Researcher: The target is the chemotaxis protein CheW from Salinivibrio: MQNLMQSEDVVDIDDRVDRLQGSDYLSFDLAGELYGVDIQTVEEIRVWEPPTLLPRSPEFILGVINLRGMIVPVMDLRVRFNTKKADYHRETVVLILRASEAANHKVMGVVVDAVSDVVDQGEGQIMPPIGDSQVIAYVSGLLNVDQRVMSLINVDELLRIEHWI

The starting design is a 74-residue minibinder: MSEKERREREAYLRIAKRLAKRIYRRIFLGGNGDVEGNPEVRAIEAALDQMDLESLKEAFRLLLRISKAVRRLQ

In silico complex, binder last:
Amino acid sequence: MQNLMQSEDVVDIDDRVDRLQGSDYLSFDLAGELYGVDIQTVEEIRVWEPPTLLPRSPEFILGVINLRGMIVPVMDLRVRFNTKKADYHRETVVLILRASEAANHKVMGVVVDAVSDVVDQGEGQIMPPIGDSQVIAYVSGLLNVDQRVMSLINVDELLRIEHWI
Amino acid sequence: MSEKERREREAYLRIAKRLAKRIYRRIFLGGNGDVEGNPEVRAIEAALDQMDLESLKEAFRLLLRISKAVRRLQ
Repeated sequence: MQNLMQSEDVVDIDDRVDRLQGSDYLSFDLAGELYGVDIQTVEEIRVWEPPTLLPRSPEFILGVINLRGMIVPVMDLRVRFNTKKADYHRETVVLILRASEAANHKVMGVVVDAVSDVVDQGEGQIMPPIGDSQVIAYVSGLLNVDQRVMSLINVDELLRIEHWI
Repeated sequence: MSEKERREREAYLRIAKRLAKRIYRRIFLGGNGDVEGNPEVRAIEAALDQMDLESLKEAFRLLLRISKAVRRLQ
């Protein structure tokens, strides 16, 4: 921490940035609801293409893709969260997410309906999640964004394979 | 350029512009300023508009590093 803070605190930017706060989230829609992931977890953005099917996988695992020689599973969050199935269309994207070191840097593709915005937490208060117990396991909190409520995805929990059963 | 590459470029371009505006507002406008119509922001957006897909991916990665540095100072 000391070296990293010193490296970032040395410049004129450090004095101004002490006033700044909040995380940036990449927001997206799933079946009409707004969700977000910490943008720092986004490794890559791809447009939807059907992945290579895996036999005997859970229905929410659509298959795998080849990401520069690494085989990466692809999850459809609309199916994972047991929401109404949406079609795959031109705006459909796959977010390649990387979990933290605590979750072994797991990498997974996550299908979303459309990427909407980059959203700042700012001074906003993260509130406890409310809703179905199946979804709550993967939501770390709620944040108000311009008249909408954004559910914050816990990427480490979402990518935890042990939850696939 | 293939249709897939064009769609990916459009996605990266959209997200890079939004992230760049967020960072600009944080660093130079105290977090509350209006970035729409700002000449420096327009110049940044114009530069992004000229990039091909691979350049936009690199720009996105750079913007993420900058955003992380700004975030750690809250």

How does it sit?

Modeller: Helix 1 lies along the target's strands, covering Leu26, Ile45, Val47 and Val118, with salt bridges to Asp117 and Asp120. Helix 3 meets target Ile39, Gln40 and Val42. All structures here are computed, so every effect on binding is a prediction, not a measurement.

Researcher: What happens if the binder takes glutamate 3 to methionine, isoleucine 15 to leucine and leucine 73 to isoleucine?

Modeller: That mutant ranks lower. Met3 loses the salt bridge to target Arg90, and Leu15 keeps target Leu26 and Val115 but loses Ile45. Either loss could matter; position 73 hardly reaches the target.

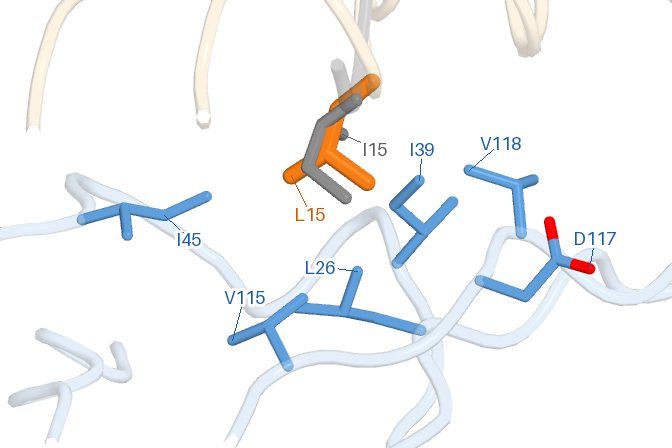
Isoleucine 15 to leucine near target Leu26, Ile45 and Val115, with the old side chain gray, the new orange and target residues blue. Only one of the repeated predictions is pictured each time, with dashes for its possible hydrogen bonds; the discussion ignores those that don't recur across predictions.

Researcher: And tyrosine 12 to methionine, arginine 18 to lysine and phenylalanine 60 to tyrosine?

Modeller: It ranks higher and becomes the baseline. Met12 gives up a hydrogen bond to target Ile45 but lies against it and Glu44, while Lys18 preserves the Asp117 salt bridge. Where phenylalanine only packed, Tyr60 hydrogen-bonds to the backbone of target Val42. That added hydroxyl may help, though it isn't isolated.

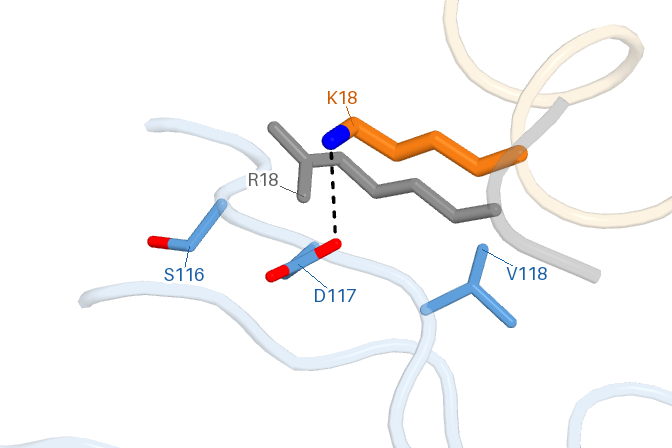
Arginine 18 to lysine beside target Ser116, Asp117 and Val118.

Researcher: What about tyrosine 60 to arginine?

Modeller: It underperforms badly in silico, with no reliable placement on the target. A flexible, charged chain probably cannot replace an aromatic ring beside nonpolar target Val42.

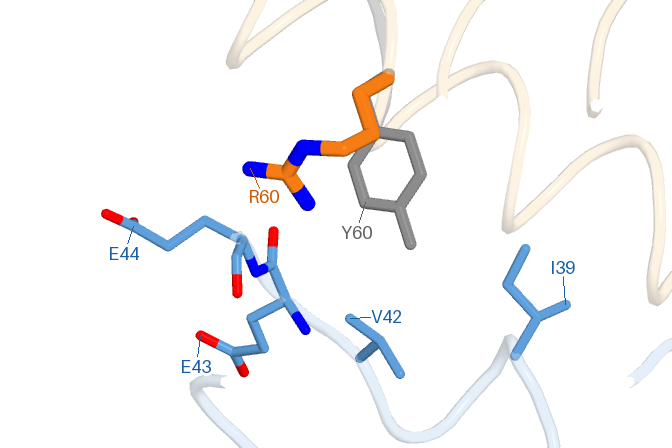
Tyrosine 60 to arginine, overlaid on the earlier pose, near target Ile39 and Val42.

Researcher: Arginine 22 to leucine, in helix 1?

Modeller: This is predicted to be beneficial and is carried forward. Arginine formed salt bridges with target Asp24 and Asp120; leucine simply rests against them. Binder Arg26 pairs with both, so a second positive charge may have been dispensable.

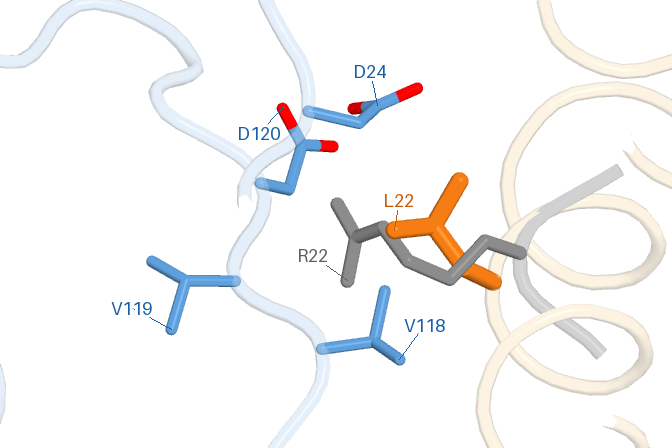
Arginine 22 to leucine beside target Asp24 and Asp120.

Researcher: Alanine 11 to phenylalanine, arginine 26 to histidine and leucine 64 to isoleucine?

Modeller: The mutant ranks far lower. His26 loses both aspartate salt bridges, and Ile64 loses a backbone hydrogen bond to target Gln40. Phe11 reaches target Ile45 and Val93 but may crowd binder Ile15, which parts from target Ile45 and Val115.

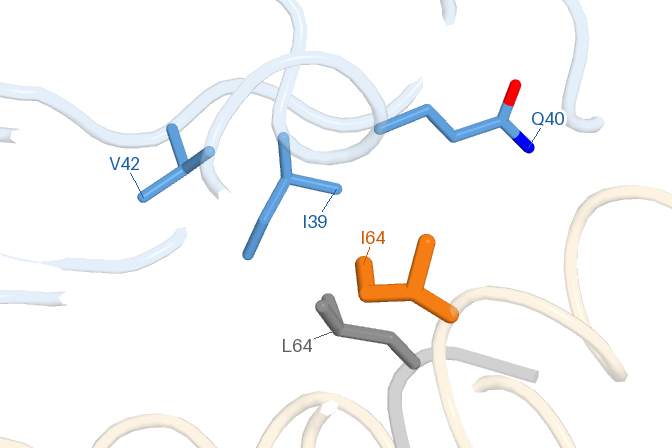
Leucine 64 to isoleucine near target Ile39, Gln40 and Val42.

Researcher: How do glutamate 8 to alanine, arginine 61 to histidine and arginine 71 to lysine fare?

Modeller: Together they are predicted to be deleterious. Ala8 gives up a salt bridge to target Arg46 and a hydrogen bond to the Val47 backbone, plausibly the main cost. His61 trades target Glu44 for Glu43, and Lys71 keeps a hydrogen bond to target Gly22 while pairing with Asp24.

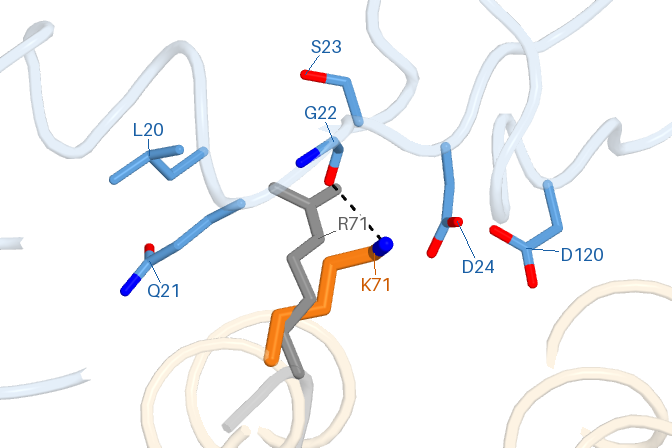
Arginine 71 to lysine near target Gly22, Ser23 and Asp24.

Researcher: Glutamate 8 to methionine alone?

Modeller: It ranks far lower, and no convincing complex emerges. Methionine has similar length but no carboxylate, suggesting that the polar bonds to target Arg46 and Val47 are what count.

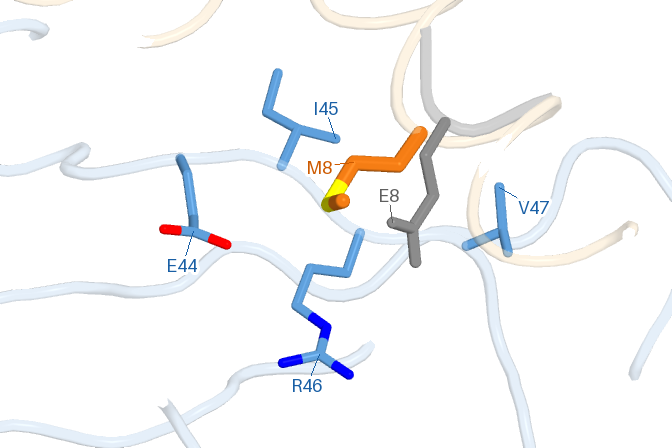
Glutamate 8 to methionine, overlaid on the earlier pose, near target Arg46 and Val47.

Researcher: Methionine 12 to leucine, lysine 18 to glutamine, arginine 26 to alanine and leucine 64 to tyrosine?

Modeller: This combination underperforms heavily in silico and has no dependable pose. It removes the charges facing target Asp24, Asp117 and Asp120, alters the side chain on Ile45 and puts a bulky ring by Ile39. The blame can't be divided.

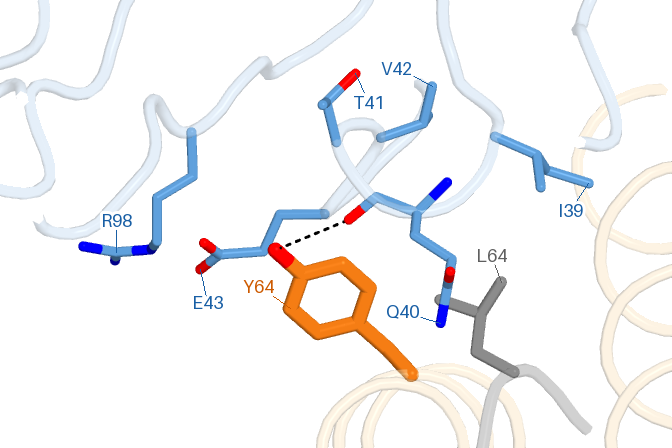
Leucine 64 to tyrosine near target Ile39, Gln40 and Val42.

Researcher: Alanine 11 to isoleucine with isoleucine 15 to valine?

Modeller: The pair outperforms the baseline in silico and replaces it. Alanine only grazed target Ile45, whereas Ile11 covers it and Val115. The smaller Val15 cedes Val115 but retains target Leu26 and Ile45. One helical turn apart, the two seem to share this hydrophobic patch better.

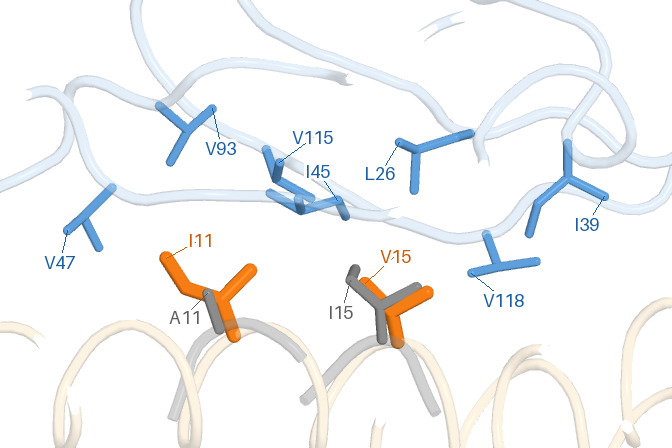
Alanine 11 to isoleucine and isoleucine 15 to valine over target Leu26, Ile45 and Val115.

Researcher: Arginine 7 to isoleucine?

Modeller: It is predicted to be neutral, so the baseline stays. Isoleucine gives up a hydrogen bond to the backbone of target Arg90 and adds packing on Val47, apparently an even trade.

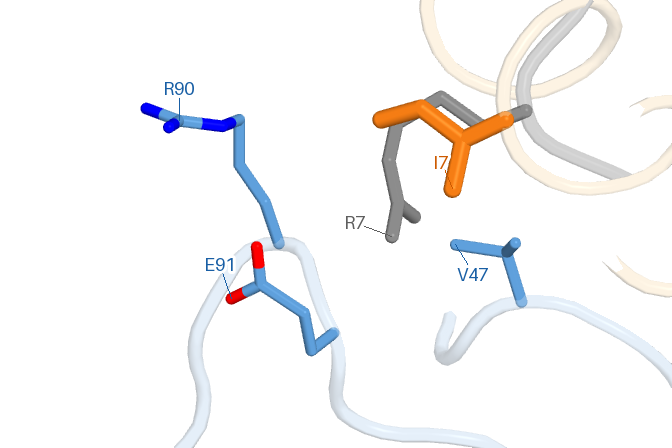
Arginine 7 to isoleucine near target Val47 and Arg90.

Researcher: Methionine 12 to aspartate, leucine 19 to asparagine, tyrosine 60 to asparagine and leucine 64 to alanine?

Modeller: A large drop in rank follows, with no trustworthy docking. These positions met target Ile45, Ile39, Gln40 and Val42. Small or polar replacements probably strip that largely hydrophobic surface of its cover.

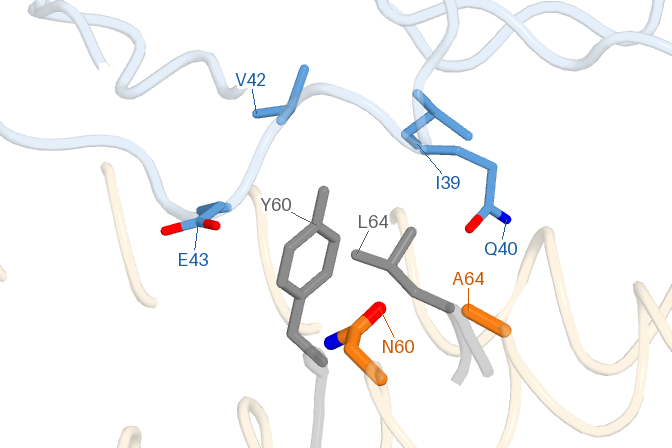
Leucine 64 to alanine and tyrosine 60 to asparagine, overlaid on the earlier pose, near target Ile39, Gln40 and Val42.

Researcher: Lysine 68 to alanine, in helix 3?

Modeller: The rank is essentially unchanged, and the mutation isn't kept. Both side chains merely brush target Gln40, so little seems at stake.

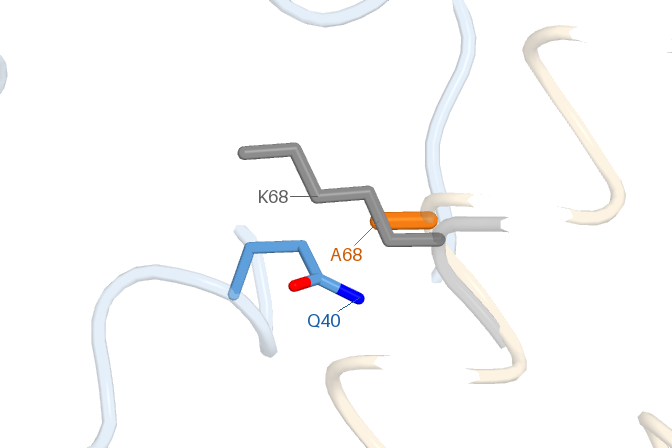
Lysine 68 to alanine beside target Gln40.

Researcher: Lysine 4 to asparagine, leucine 22 to alanine, lysine 57 to arginine and arginine 71 to lysine?

Modeller: This mutant underperforms in silico. Asn4 reduces a salt bridge with target Glu49 to a hydrogen bond, and Ala22 no longer reaches Asp120. Arg57 keeps target Glu44 but presses against the like-charged Arg46. Lys71 loses the salt bridges to target Asp24 and Asp120. Any of these might contribute.

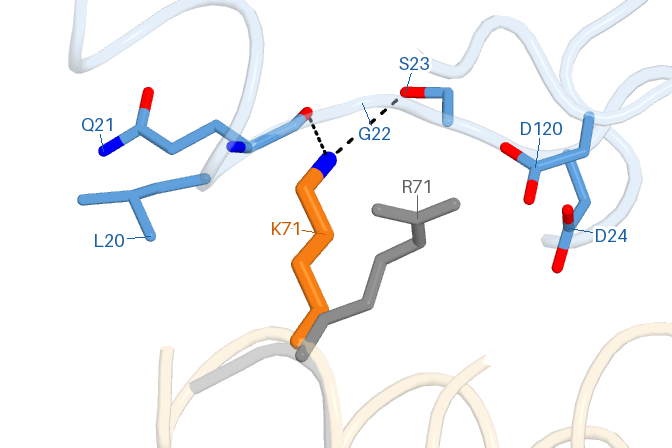
Arginine 71 to lysine near target Gln21, Ser23, Asp24 and Asp120.

Researcher: And arginine 71 to lysine by itself?

Modeller: It ranks level with the baseline, which stands. Lysine loses target Asp120 but retains Gly22 and Asp24. The earlier declines involving it therefore probably owed more to its companions.

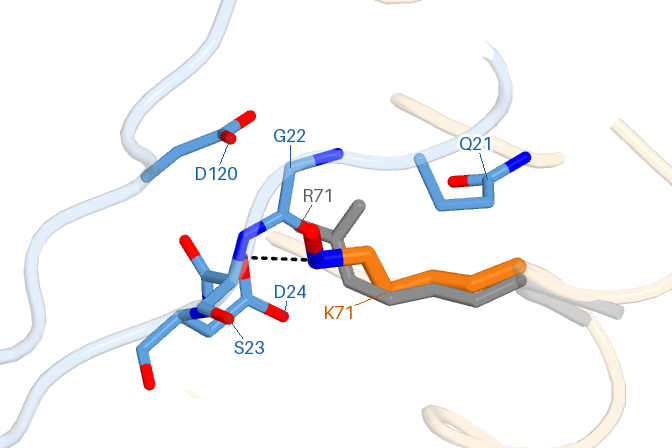
Arginine 71 to lysine beside target Gly22, Asp24 and Asp120.

Researcher: Arginine 7 to isoleucine, alanine 47 to valine and serine 67 to glutamine?

Modeller: The set is predicted to be neutral and is left behind. Ile7 again meets target Val47, and binder position 47, in helix 2, makes no lasting contact. Serine hydrogen-bonded to target Asp24; the longer Gln67 also reaches Gln40, without evident benefit.

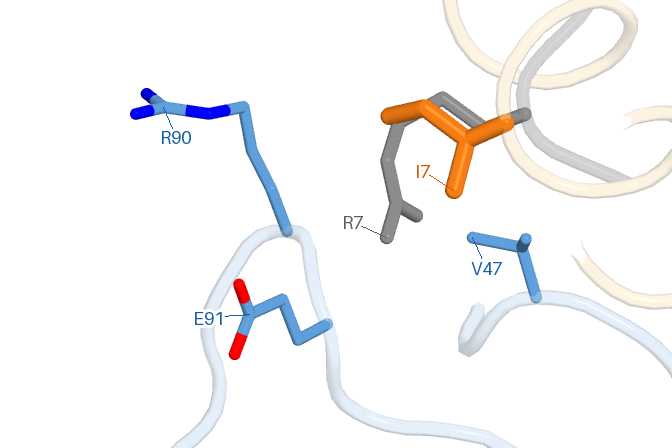
Arginine 7 to isoleucine beside target Val47 and Arg90.

Researcher: Arginine 7 to isoleucine, methionine 12 to tyrosine, serine 67 to glutamine and arginine 72 to alanine?

Modeller: This ranks higher and is the new baseline. Ile7 and Gln67 repeat those contacts, while position 72 stays clear of the target. Tyr12 packs against target Ile45, as methionine did, and restores the hydrogen bond to its backbone. That is a plausible source of the gain, though no mutant separates it.

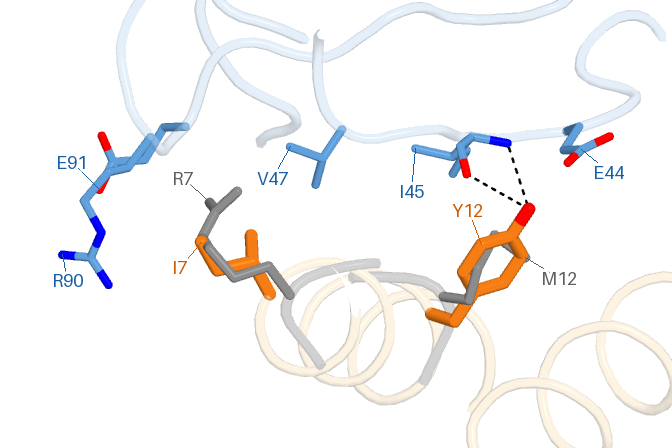
Arginine 7 to isoleucine and methionine 12 to tyrosine near target Ile45, Val47 and Arg90.

Researcher: Glutamate 8 to serine, arginine 14 to proline and glutamine 67 to isoleucine?

Modeller: They are predicted to be strongly deleterious. The pose shifts, and Ser8 scarcely reaches target Val47. Pro14 loses a hydrogen bond to the backbone of target Ser116 and may distort helix 1. Ile67 exchanges its hydrogen bonds for packing on target Ile39.

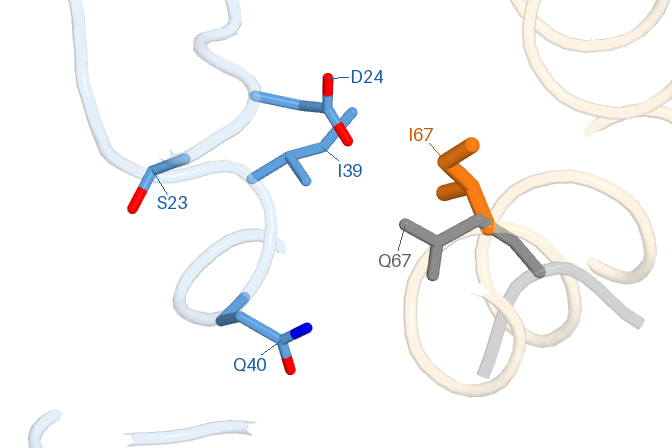
Glutamine 67 to isoleucine near target Asp24, Ile39 and Gln40.

Researcher: Which design is best overall?

Modeller: The baseline carrying Ile7, Ile11, Tyr12, Val15, Lys18, Leu22, Tyr60, Gln67 and Ala72. It ranks far higher than the start, with a confidently predicted interface: MSEKERIEREIYLRVAKKLAKLIYRRIFLGGNGDVEGNPEVRAIEAALDQMDLESLKEAYRLLLRIQKAVRALQ

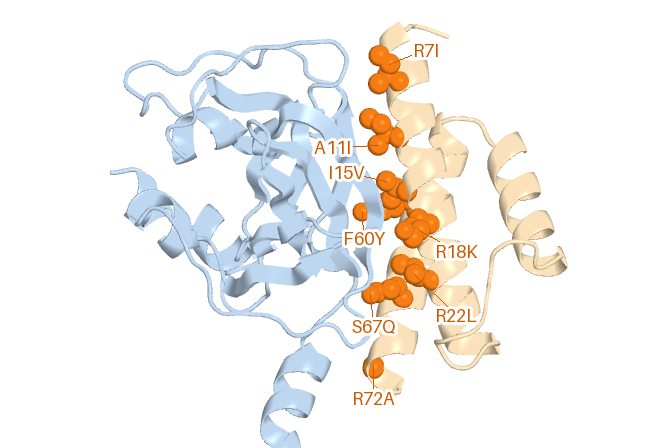
The final complex, with the target pale blue, the binder pale orange and side chains that differ from the start as orange spheres.

Researcher: So what does this target want from a binder?

Modeller: The predictions favor hydrophobic cover anchored by hydrogen bonds to the target's backbone. Binder Ile11 and Val15 suit the patch around target Leu26, Ile45 and Val115, and Leu64 suits Ile39. Binder Glu8, Tyr12 and Tyr60 engage the backbone at target Val47, Ile45 and Val42, respectively. Positive charges at binder positions 18 and 26 match the target's aspartates, although leucine does better than arginine at 22. Positions 7, 68 and 71 tolerate the substitutions tried.

The clearest things to avoid are replacing Glu8 and putting arginine at 60. Combined mutations also caution against losing Arg26, proline within helix 1, bulky rings at 11 or 64, and small or polar side chains over the hydrophobic surface.